The starting design is an antibody Fv set against a helix-turn-helix domain protein from unclassified Candidatus Hydrogenedentes.

Target sequence, possibly a single domain: MEKLIDVREVAKVLGVSTRKVWAMRDAGYMPMPVKLGGSVRWLESALSEWLRNGAPDCRKMKGGQYGR

Starting design: VH: QVQLVQSGAEVKKTGSSVKVSCKASGYTFTDEYIHWVRQAPGQALEWMGHFEPGDSTTKYNDKFKGRVTLTVDRSMSTAYMELSSLRSEDTAMYYCKTGPNIFAYWGQGTMVTVSS VL: DIVMTQSPDSLAVSLGERATINCKSSQSLQGKNIKINLLTWYQQKPGQPPKLLIYWASTRESGVPDRFSGSGSGTDFTLTISSLQAEDVAVYYCQNANTDSQTFGQGTKVEIK

Here is the predicted structure of the unmutated complex.
Amino acid sequence: MEKLIDVREVAKVLGVSTRKVWAMRDAGYMPMPVKLGGSVRWLESALSEWLRNGAPDCRKMKGGQYGR
Amino acid sequence: QVQLVQSGAEVKKTGSSVKVSCKASGYTFTDEYIHWVRQAPGQALEWMGHFEPGDSTTKYNDKFKGRVTLTVDRSMSTAYMELSSLRSEDTAMYYCKTGPNIFAYWGQGTMVTVSS
Amino acid sequence: DIVMTQSPDSLAVSLGERATINCKSSQSLQGKNIKINLLTWYQQKPGQPPKLLIYWASTRESGVPDRFSGSGSGTDFTLTISSLQAEDVAVYYCQNANTDSQTFGQGTKVEIK
Repeated sequence: MEKLIDVREVAKVLGVSTRKVWAMRDAGYMPMPVKLGGSVRWLESALSEWLRNGAPDCRKMKGGQYGR
Repeated sequence: QVQLVQSGAEVKKTGSSVKVSCKASGYTFTDEYIHWVRQAPGQALEWMGHFEPGDSTTKYNDKFKGRVTLTVDRSMSTAYMELSSLRSEDTAMYYCKTGPNIFAYWGQGTMVTVSS
Repeated sequence: DIVMTQSPDSLAVSLGERATINCKSSQSLQGKNIKINLLTWYQQKPGQPPKLLIYWASTRESGVPDRFSGSGSGTDFTLTISSLQAEDVAVYYCQNANTDSQTFGQGTKVEIK
């Protein structure tokens, strides 16, 4: 089953605040999250791939590979 | 340009307290954890804890629980570390830092010398 | 709680030669949900704060020369300096880089032979 990751866990892996994670999401820097009603989560597989590649700026990638 | 500028060296007696400041500039203060790490002369680095300025939560290394207090002043973008009941073993260089993964910046260090 | 053990404690390497530093953790540093290794390498020169070299075991920080590389996963990690330069004389530390609980290795001193 695909794991869904919340902002707090993302923040801990990056070593930044949750506020910074939201700013990165809003700027399009990171993989596109999914929305579940009032919750925002990330697919574990998308995050892991992004992190293995050194957390590249997703705005500079071809569309859809890491999110936008 | 990101900078973490710490207060000057301190000489303290055993049993007293010390409060080290860390003024941040060049980034949004509430975006980053502030960690405190110390290094006794000739020794390895030791993590003391962190403060998350966005939600005011703290985590402490259990070794220091009860003696370390981490606070911030958001209006001045300044973090503080207070260590109480000082012992000679607390003689060390004390660092504030961001990170540890991305956005890893370090203060210049504050030497705290504790003697009887 | 996670003990970080480096080897060797010191090493002497001729200029231009390879330096290899090992780091072992007492527990896996790979995340349970996000499969990334929370292992960081620092360089520290006398009188200076540590400088970030490698994070997530193998990702080089911006501005760090490509002669520095990190590898390994789980509990066993390696820092390699492929061609040692004079400015690489320093103490190197590995770190369990969990944001909520961090521990450092004892350090490895690298010298020119």

Numbering is sequential along each chain shown. The heavy-chain loops gather around target L14 to K20, a stretch that spans a turn between helices. Light-chain CDR-L1 and CDR-L2 cover a hydrophobic patch including target I5, V13, L14 and L51, while CDR-L3 meets target K12.

All structures and binding effects here are computed, not measured. Each round modifies the parent sequence, the best design so far, and substitutions carry forward only when they improve on it.

## Round 1: Heavy-chain T30Q, light-chain T59Y

Heavy-chain T30 hydrogen-bonds to target R19 and, through its backbone, S17. Light-chain T59 only grazes target G54. Would the T30Q/T59Y variant outcompete the parent sequence?

Prediction: No, plausibly it would lose. No reliable bound structure emerges. Either larger side chain might fit poorly, but their effects cannot be separated.

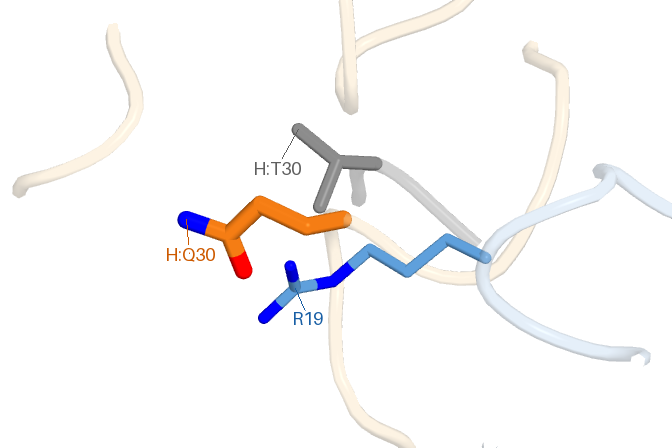
Heavy-chain T30Q near target R19, with the old side chain gray, the new one orange and the target blue. These views use one predicted model apiece and draw its polar contacts as dashes; the text counts only contacts that most of the models share.

## Round 2: Light-chain N33G

Light-chain N33 lies against target K3, I5 and E9, hydrogen-bonding to K3 and E9. Does N33G make a stronger binder than the parent sequence, or a weaker one?

Prediction: Neither; it binds about equally. The backbones of light-chain G33 and I34 bond to target E9, and I34 reaches target L47 and L51. These gains may offset the missing side chain.

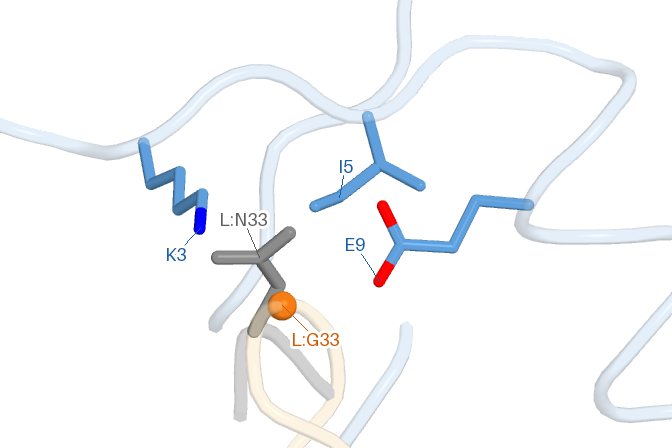
Light-chain N33G beside target K3, I5 and E9.

## Round 3: Light-chain I34Y

Light-chain I34 rests on target I5 and V13. Does I34Y improve binding over the parent sequence?

Prediction: No, binding declines. The variant cannot be placed with confidence. Tyrosine's rigid ring and polar hydroxyl may suit this aliphatic patch less well than isoleucine does.

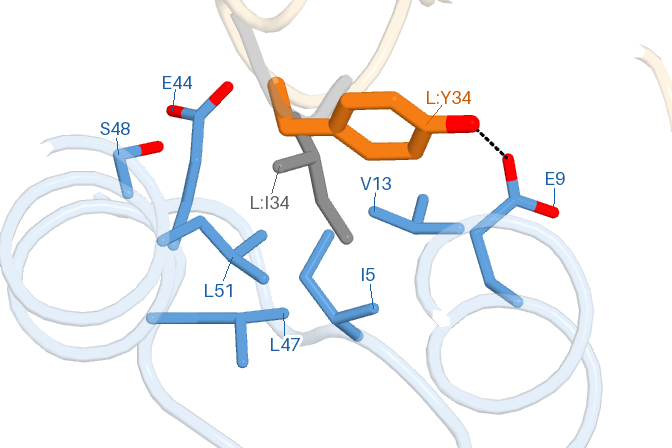
Light-chain I34Y among target I5, V13, L47 and L51.

## Round 4: Heavy-chain D31N and Y33I

Heavy-chain D31 bonds through its backbone to target S17, forms a salt bridge with R19 and touches K20. Heavy-chain Y33 contacts target V16 and S17. Would D31N with Y33I outcompete the parent sequence?

Prediction: Plausibly not; they look evenly matched. N31 keeps target S17 and K20 but loses the salt bridge, and I33 touches only V16. Light-chain bonds to target K12 also disappear. New packing, including heavy-chain I102 against target M24, may compensate.

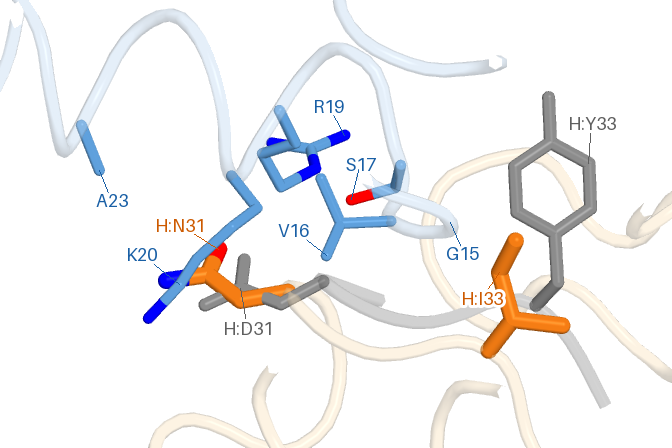
Heavy-chain D31N and Y33I near target V16, S17, R19 and K20.

## Round 5: Light-chain I34A

Light-chain I34A cuts the side chain touching target I5 and V13 down to a methyl group. Is this a stronger or a weaker binder than the parent sequence?

Prediction: A much weaker one. Its placement is uncertain, but alanine is probably too short to cover the hydrophobic surface that isoleucine shields from water.

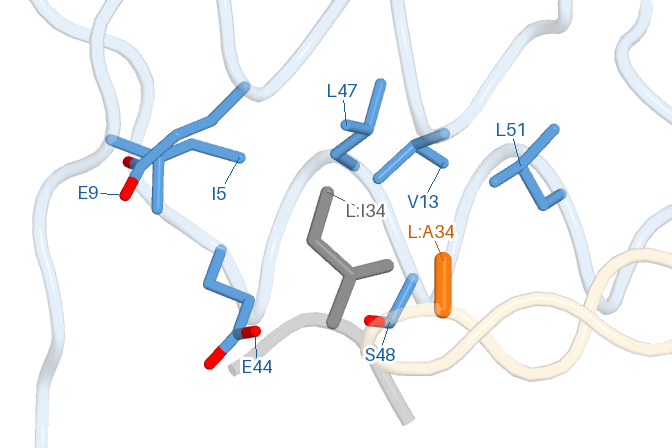
Light-chain I34A with target I5, V13, L47 and L51.

## Round 6: Heavy-chain Y33M, light-chain I34W

Heavy-chain Y33 meets target V16 and S17, and light-chain I34 meets target I5 and V13. Do Y33M and I34W together improve on the parent sequence?

Prediction: No, binding declines sharply. There is no dependable structure to inspect. Tryptophan may crowd the patch, as tyrosine may have, though the methionine could also contribute.

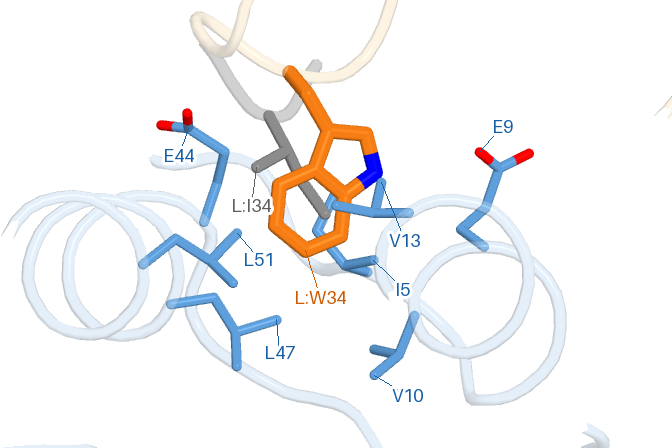
Light-chain I34W among target I5, V10, V13, L47 and L51.

## Round 7: Light-chain D100E

Light-chain D100 sits against target K12 in a salt bridge. Would D100E outcompete the parent sequence?

Prediction: Plausibly not; the two look level. The longer glutamate keeps the charge but makes no lasting target contact, and heavy-chain T30 loses its bond to target R19. The salt bridge therefore seems to contribute little, as is common when water competes for the charges.

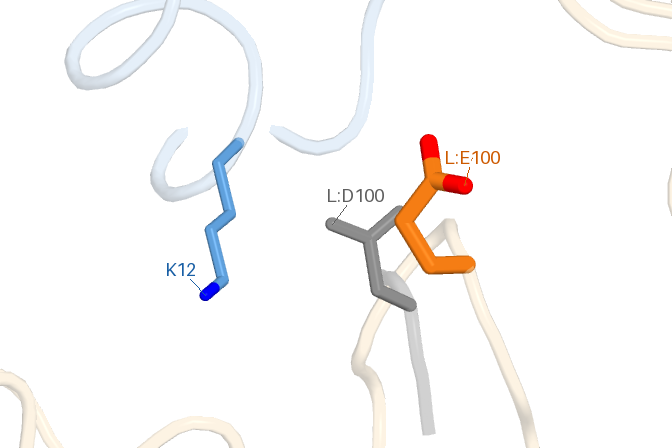
Light-chain D100E near target K12.

## Round 8: Light-chain N33Y

Light-chain N33Y puts an aromatic ring where asparagine contacts target K3, I5 and E9. Is the variant stronger or weaker than the parent sequence?

Prediction: Neither; binding is comparable. Y33 lies against target I5 and E9 without the old hydrogen bonds, while light-chain I34 gains target L47 and L51. Added packing may balance the lost polar contacts.

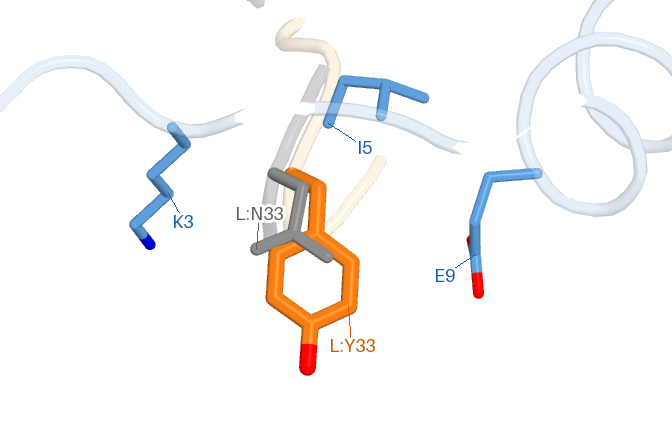
Light-chain N33Y beside target K3, I5 and E9.

## Round 9: Heavy-chain E32Y

Heavy-chain E32 only brushes target G15, V16, S17 and K20. Does E32Y improve binding over the parent sequence?

Prediction: Yes, binding improves, and E32Y carries forward. Y32 settles against target V16 and K20. Its ring probably suits valine and the hydrocarbon stem of lysine better than a carboxylate does, outweighing losses such as the contact between light-chain L38 and target V13.

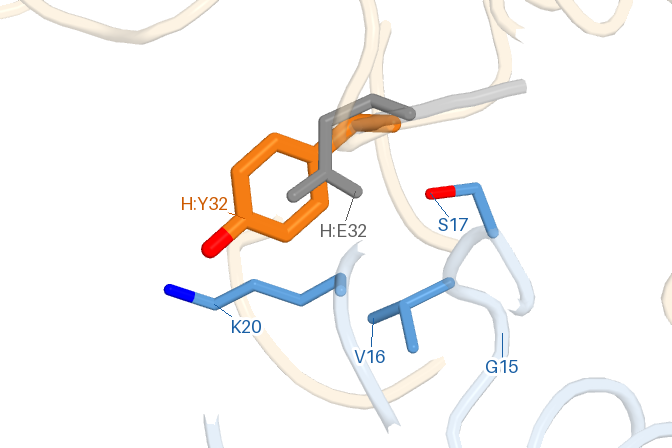
Heavy-chain E32Y with target G15, V16, S17 and K20.

## Round 10: Heavy-chain Y32H, light-chain N33Y

Heavy-chain Y32 covers target V16 and K20, while light-chain N33 bonds to target K3 and E9. Would Y32H with N33Y outcompete the new parent sequence?

Prediction: No, it would likely lose. H32 retains only target V16, and light-chain Y33 touches only target I5. Since N33Y alone is neutral on the earlier parent, the smaller, more polar histidine is the likelier cause, though it is not tested alone.

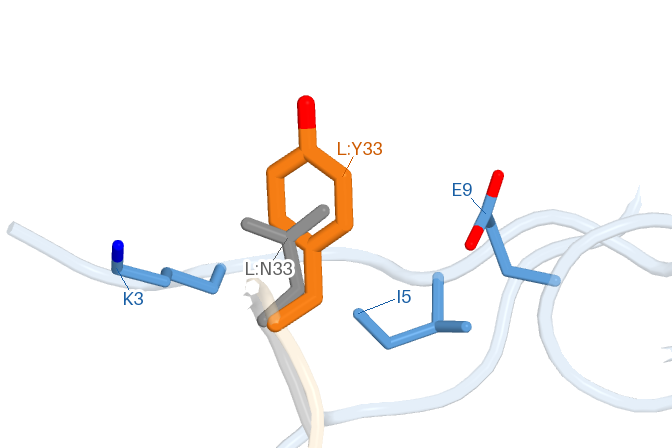
Light-chain N33Y near target K3, I5 and E9.

## Round 11: Heavy-chain Y32S and N101D

Heavy-chain Y32 rests on target V16 and K20, and heavy-chain N101 hydrogen-bonds to the backbone of target V13. Do Y32S and N101D give a stronger or a weaker binder than the parent sequence?

Prediction: A far weaker one. No convincing bound arrangement appears. Serine lacks the ring's packing surface, and aspartate's charged side chain cannot donate a hydrogen bond to a backbone carbonyl. Either or both could be responsible.

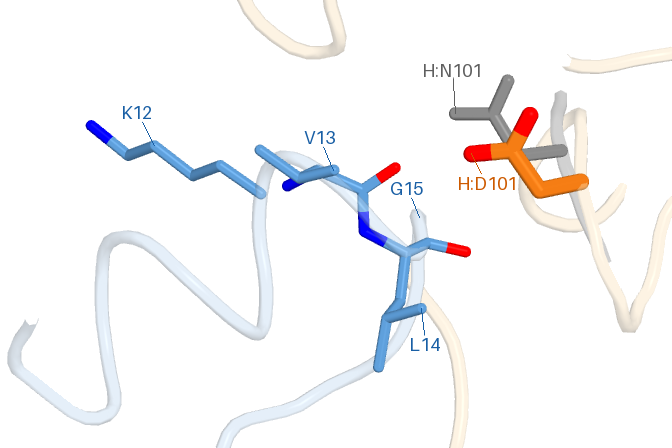
Heavy-chain N101D beside target K12, V13, L14 and G15.

## Round 12: Light-chain I34K

Light-chain I34K brings a positive charge to the position touching target I5 and V13. Is binding better than with the parent sequence?

Prediction: No, it falls steeply. The bound structure is uncertain, but burying lysine's charge among hydrophobic side chains would probably be costly.

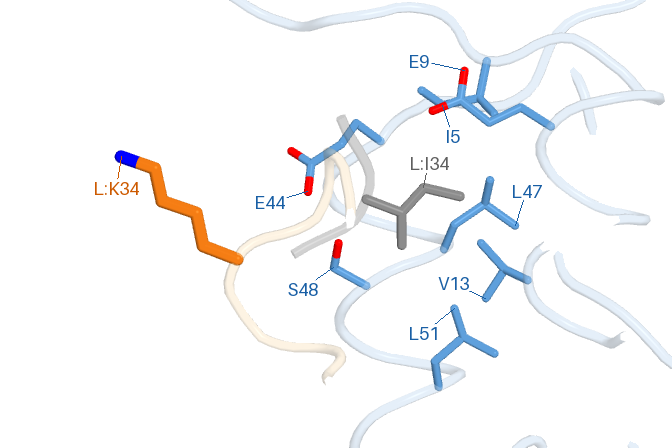
Light-chain I34K, laid onto the earlier design's pose, with target I5, V13, L47 and L51.

## Round 13: Heavy-chain E52A and A104E

Heavy-chain E52 touches target S17, whereas heavy-chain A104 has no persistent target contact. Would E52A with A104E outcompete the parent sequence?

Prediction: Yes, plausibly it would, and both carry forward. Neither new residue holds a target contact, so direct interactions do not explain the gain. Elsewhere, heavy-chain Y33 forms a backbone-to-backbone hydrogen bond with target G15, and light-chain K32 and I34 reach target K3 and S48, respectively. Some heavy-chain bonds to target S17 and V13 lapse. The antibody may be settling differently, but neither substitution can be credited alone.

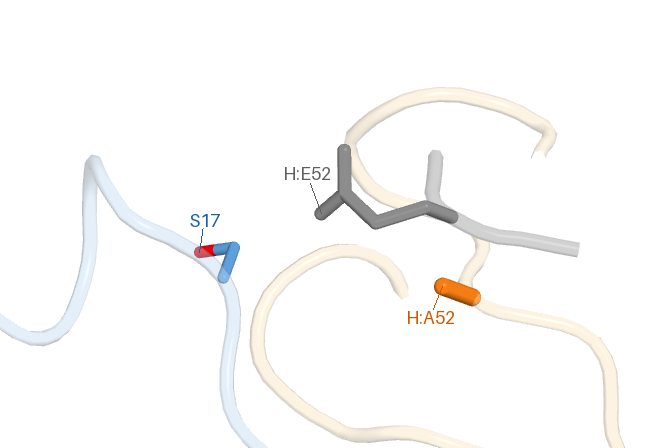
Heavy-chain E52A near target S17.

## Round 14: Heavy-chain Y32F, light-chain I36S

Heavy-chain Y32 now rests on target V16, and light-chain I36 on target L51 and R52. Is the Y32F/I36S variant stronger or weaker than the parent sequence?

Prediction: Much weaker. F32 contacts target V16 and K20, but S36 only skims V13 and L51, and heavy-chain Y33 loses its hold on target G15 and V16. Lost hydrophobic bulk at light-chain position 36 is a plausible cause, although Y32F may share responsibility.

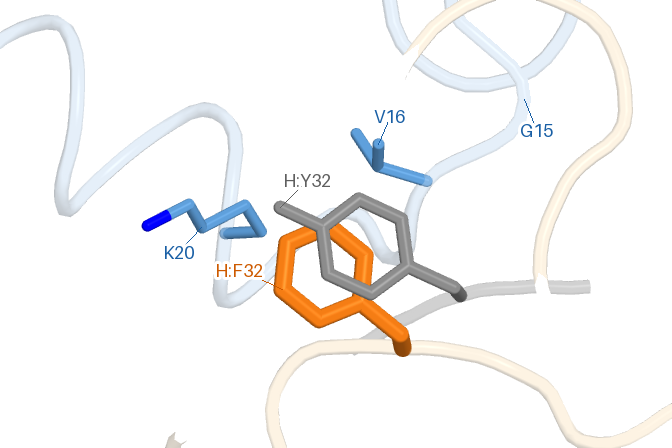
Heavy-chain Y32F with target G15, V16 and K20.

## Round 15: Light-chain T99L

Light-chain T99 touches target K12 and hydrogen-bonds to its backbone. Does T99L improve on the parent sequence?

Prediction: No, binding declines. L99 lies against target G15 instead, while heavy-chain Y33 loses its packing and backbone bond there. Leucine lacks threonine's hydroxyl and may also push the heavy-chain loop off the turn.

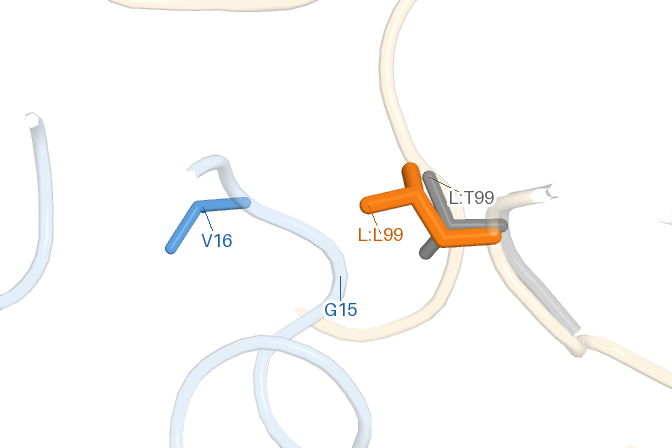
Light-chain T99L near target G15 and V16, with the old binder laid onto the new pose.

## Round 16: Heavy-chain D31Y, light-chain N33E

Heavy-chain D31 now forms a salt bridge with target K20 and pairs with the S17 backbone. Light-chain N33 hydrogen-bonds to target E9. Would D31Y with N33E outcompete the parent sequence?

Prediction: No, plausibly it would lose. Y31 keeps target S17 and spreads over R19, K20 and A23, but the salt bridge goes, as does the bond between heavy-chain Y33 and target G15. E33 touches target E9 without bonding. Losing a charge pair and bringing like charges together may outweigh the extra packing.

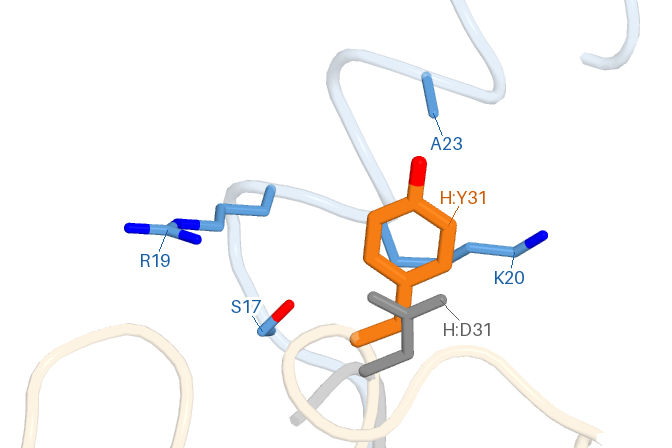
Heavy-chain D31Y with target S17, R19, K20 and A23.

## Round 17: Heavy-chain N101G

Heavy-chain N101 by now scarcely reaches target V13. Does N101G give a stronger or a weaker binder than the parent sequence?

Prediction: A stronger one, and N101G is kept. G101 makes no sustained target contact, and heavy-chain I102 loses target L14, so the contacts do not explain the gain. Glycine may relax CDR-H3 or remove a polar group left without a partner.

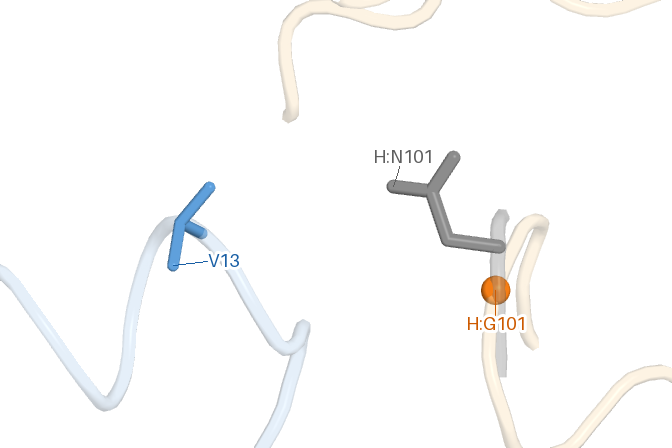
Heavy-chain N101G near target V13.

## What does this target want from a binder?

The best design carries heavy-chain E32Y, E52A, N101G and A104E. It is predicted to bind far better than the starting design, with a confidently modelled interface.

Final design: VH: QVQLVQSGAEVKKTGSSVKVSCKASGYTFTDYYIHWVRQAPGQALEWMGHFAPGDSTTKYNDKFKGRVTLTVDRSMSTAYMELSSLRSEDTAMYYCKTGPGIFEYWGQGTMVTVSS VL: DIVMTQSPDSLAVSLGERATINCKSSQSLQGKNIKINLLTWYQQKPGQPPKLLIYWASTRESGVPDRFSGSGSGTDFTLTISSLQAEDVAVYYCQNANTDSQTFGQGTKVEIK

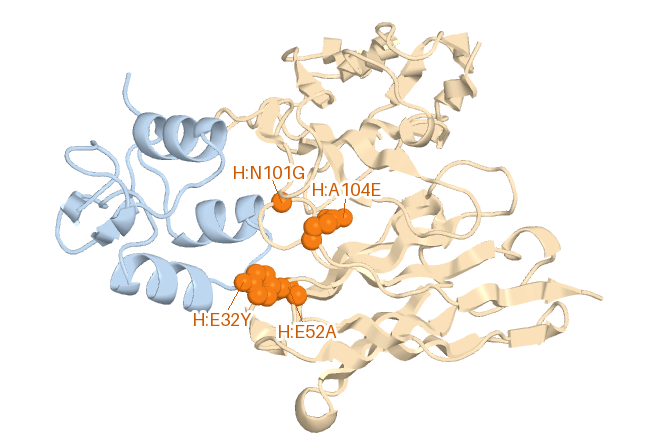
The whole final complex, with the target pale blue, the binder pale orange and side chains that differ from the start as orange spheres.

The predictions favor hydrophobic cover for the target's helical face. Light-chain I34 meets target I5, V13, L47 and S48, and a medium-sized aliphatic side chain appears to suit it best. Light-chain I36 probably needs similar bulk against target L51 and R52. Light-chain W56, never varied, covers target L14, L51, G54 and A55.

Around the target's turn, they favor a large aromatic ring at heavy-chain position 32 against target V16, with backbone bonds from heavy-chain D31 and Y33 to target S17 and G15. Small residues at heavy-chain positions 52 and 101 fit, although A52 is tested only alongside E104. Light-chain position 99 appears to prefer a small hydrogen-bonding side chain facing the target K12 backbone. Light-chain position 33 tolerates glycine or tyrosine, and position 100 glutamate, at least in the starting design.

The predictions disfavor tiny, aromatic or positively charged residues at light-chain position 34, and leucine at light-chain position 99. Less certainly, because the evidence comes from paired substitutions, they also disfavor shrinking heavy-chain Y32 or light-chain I36, and placing acidic side chains beside target E9 or the target V13 backbone.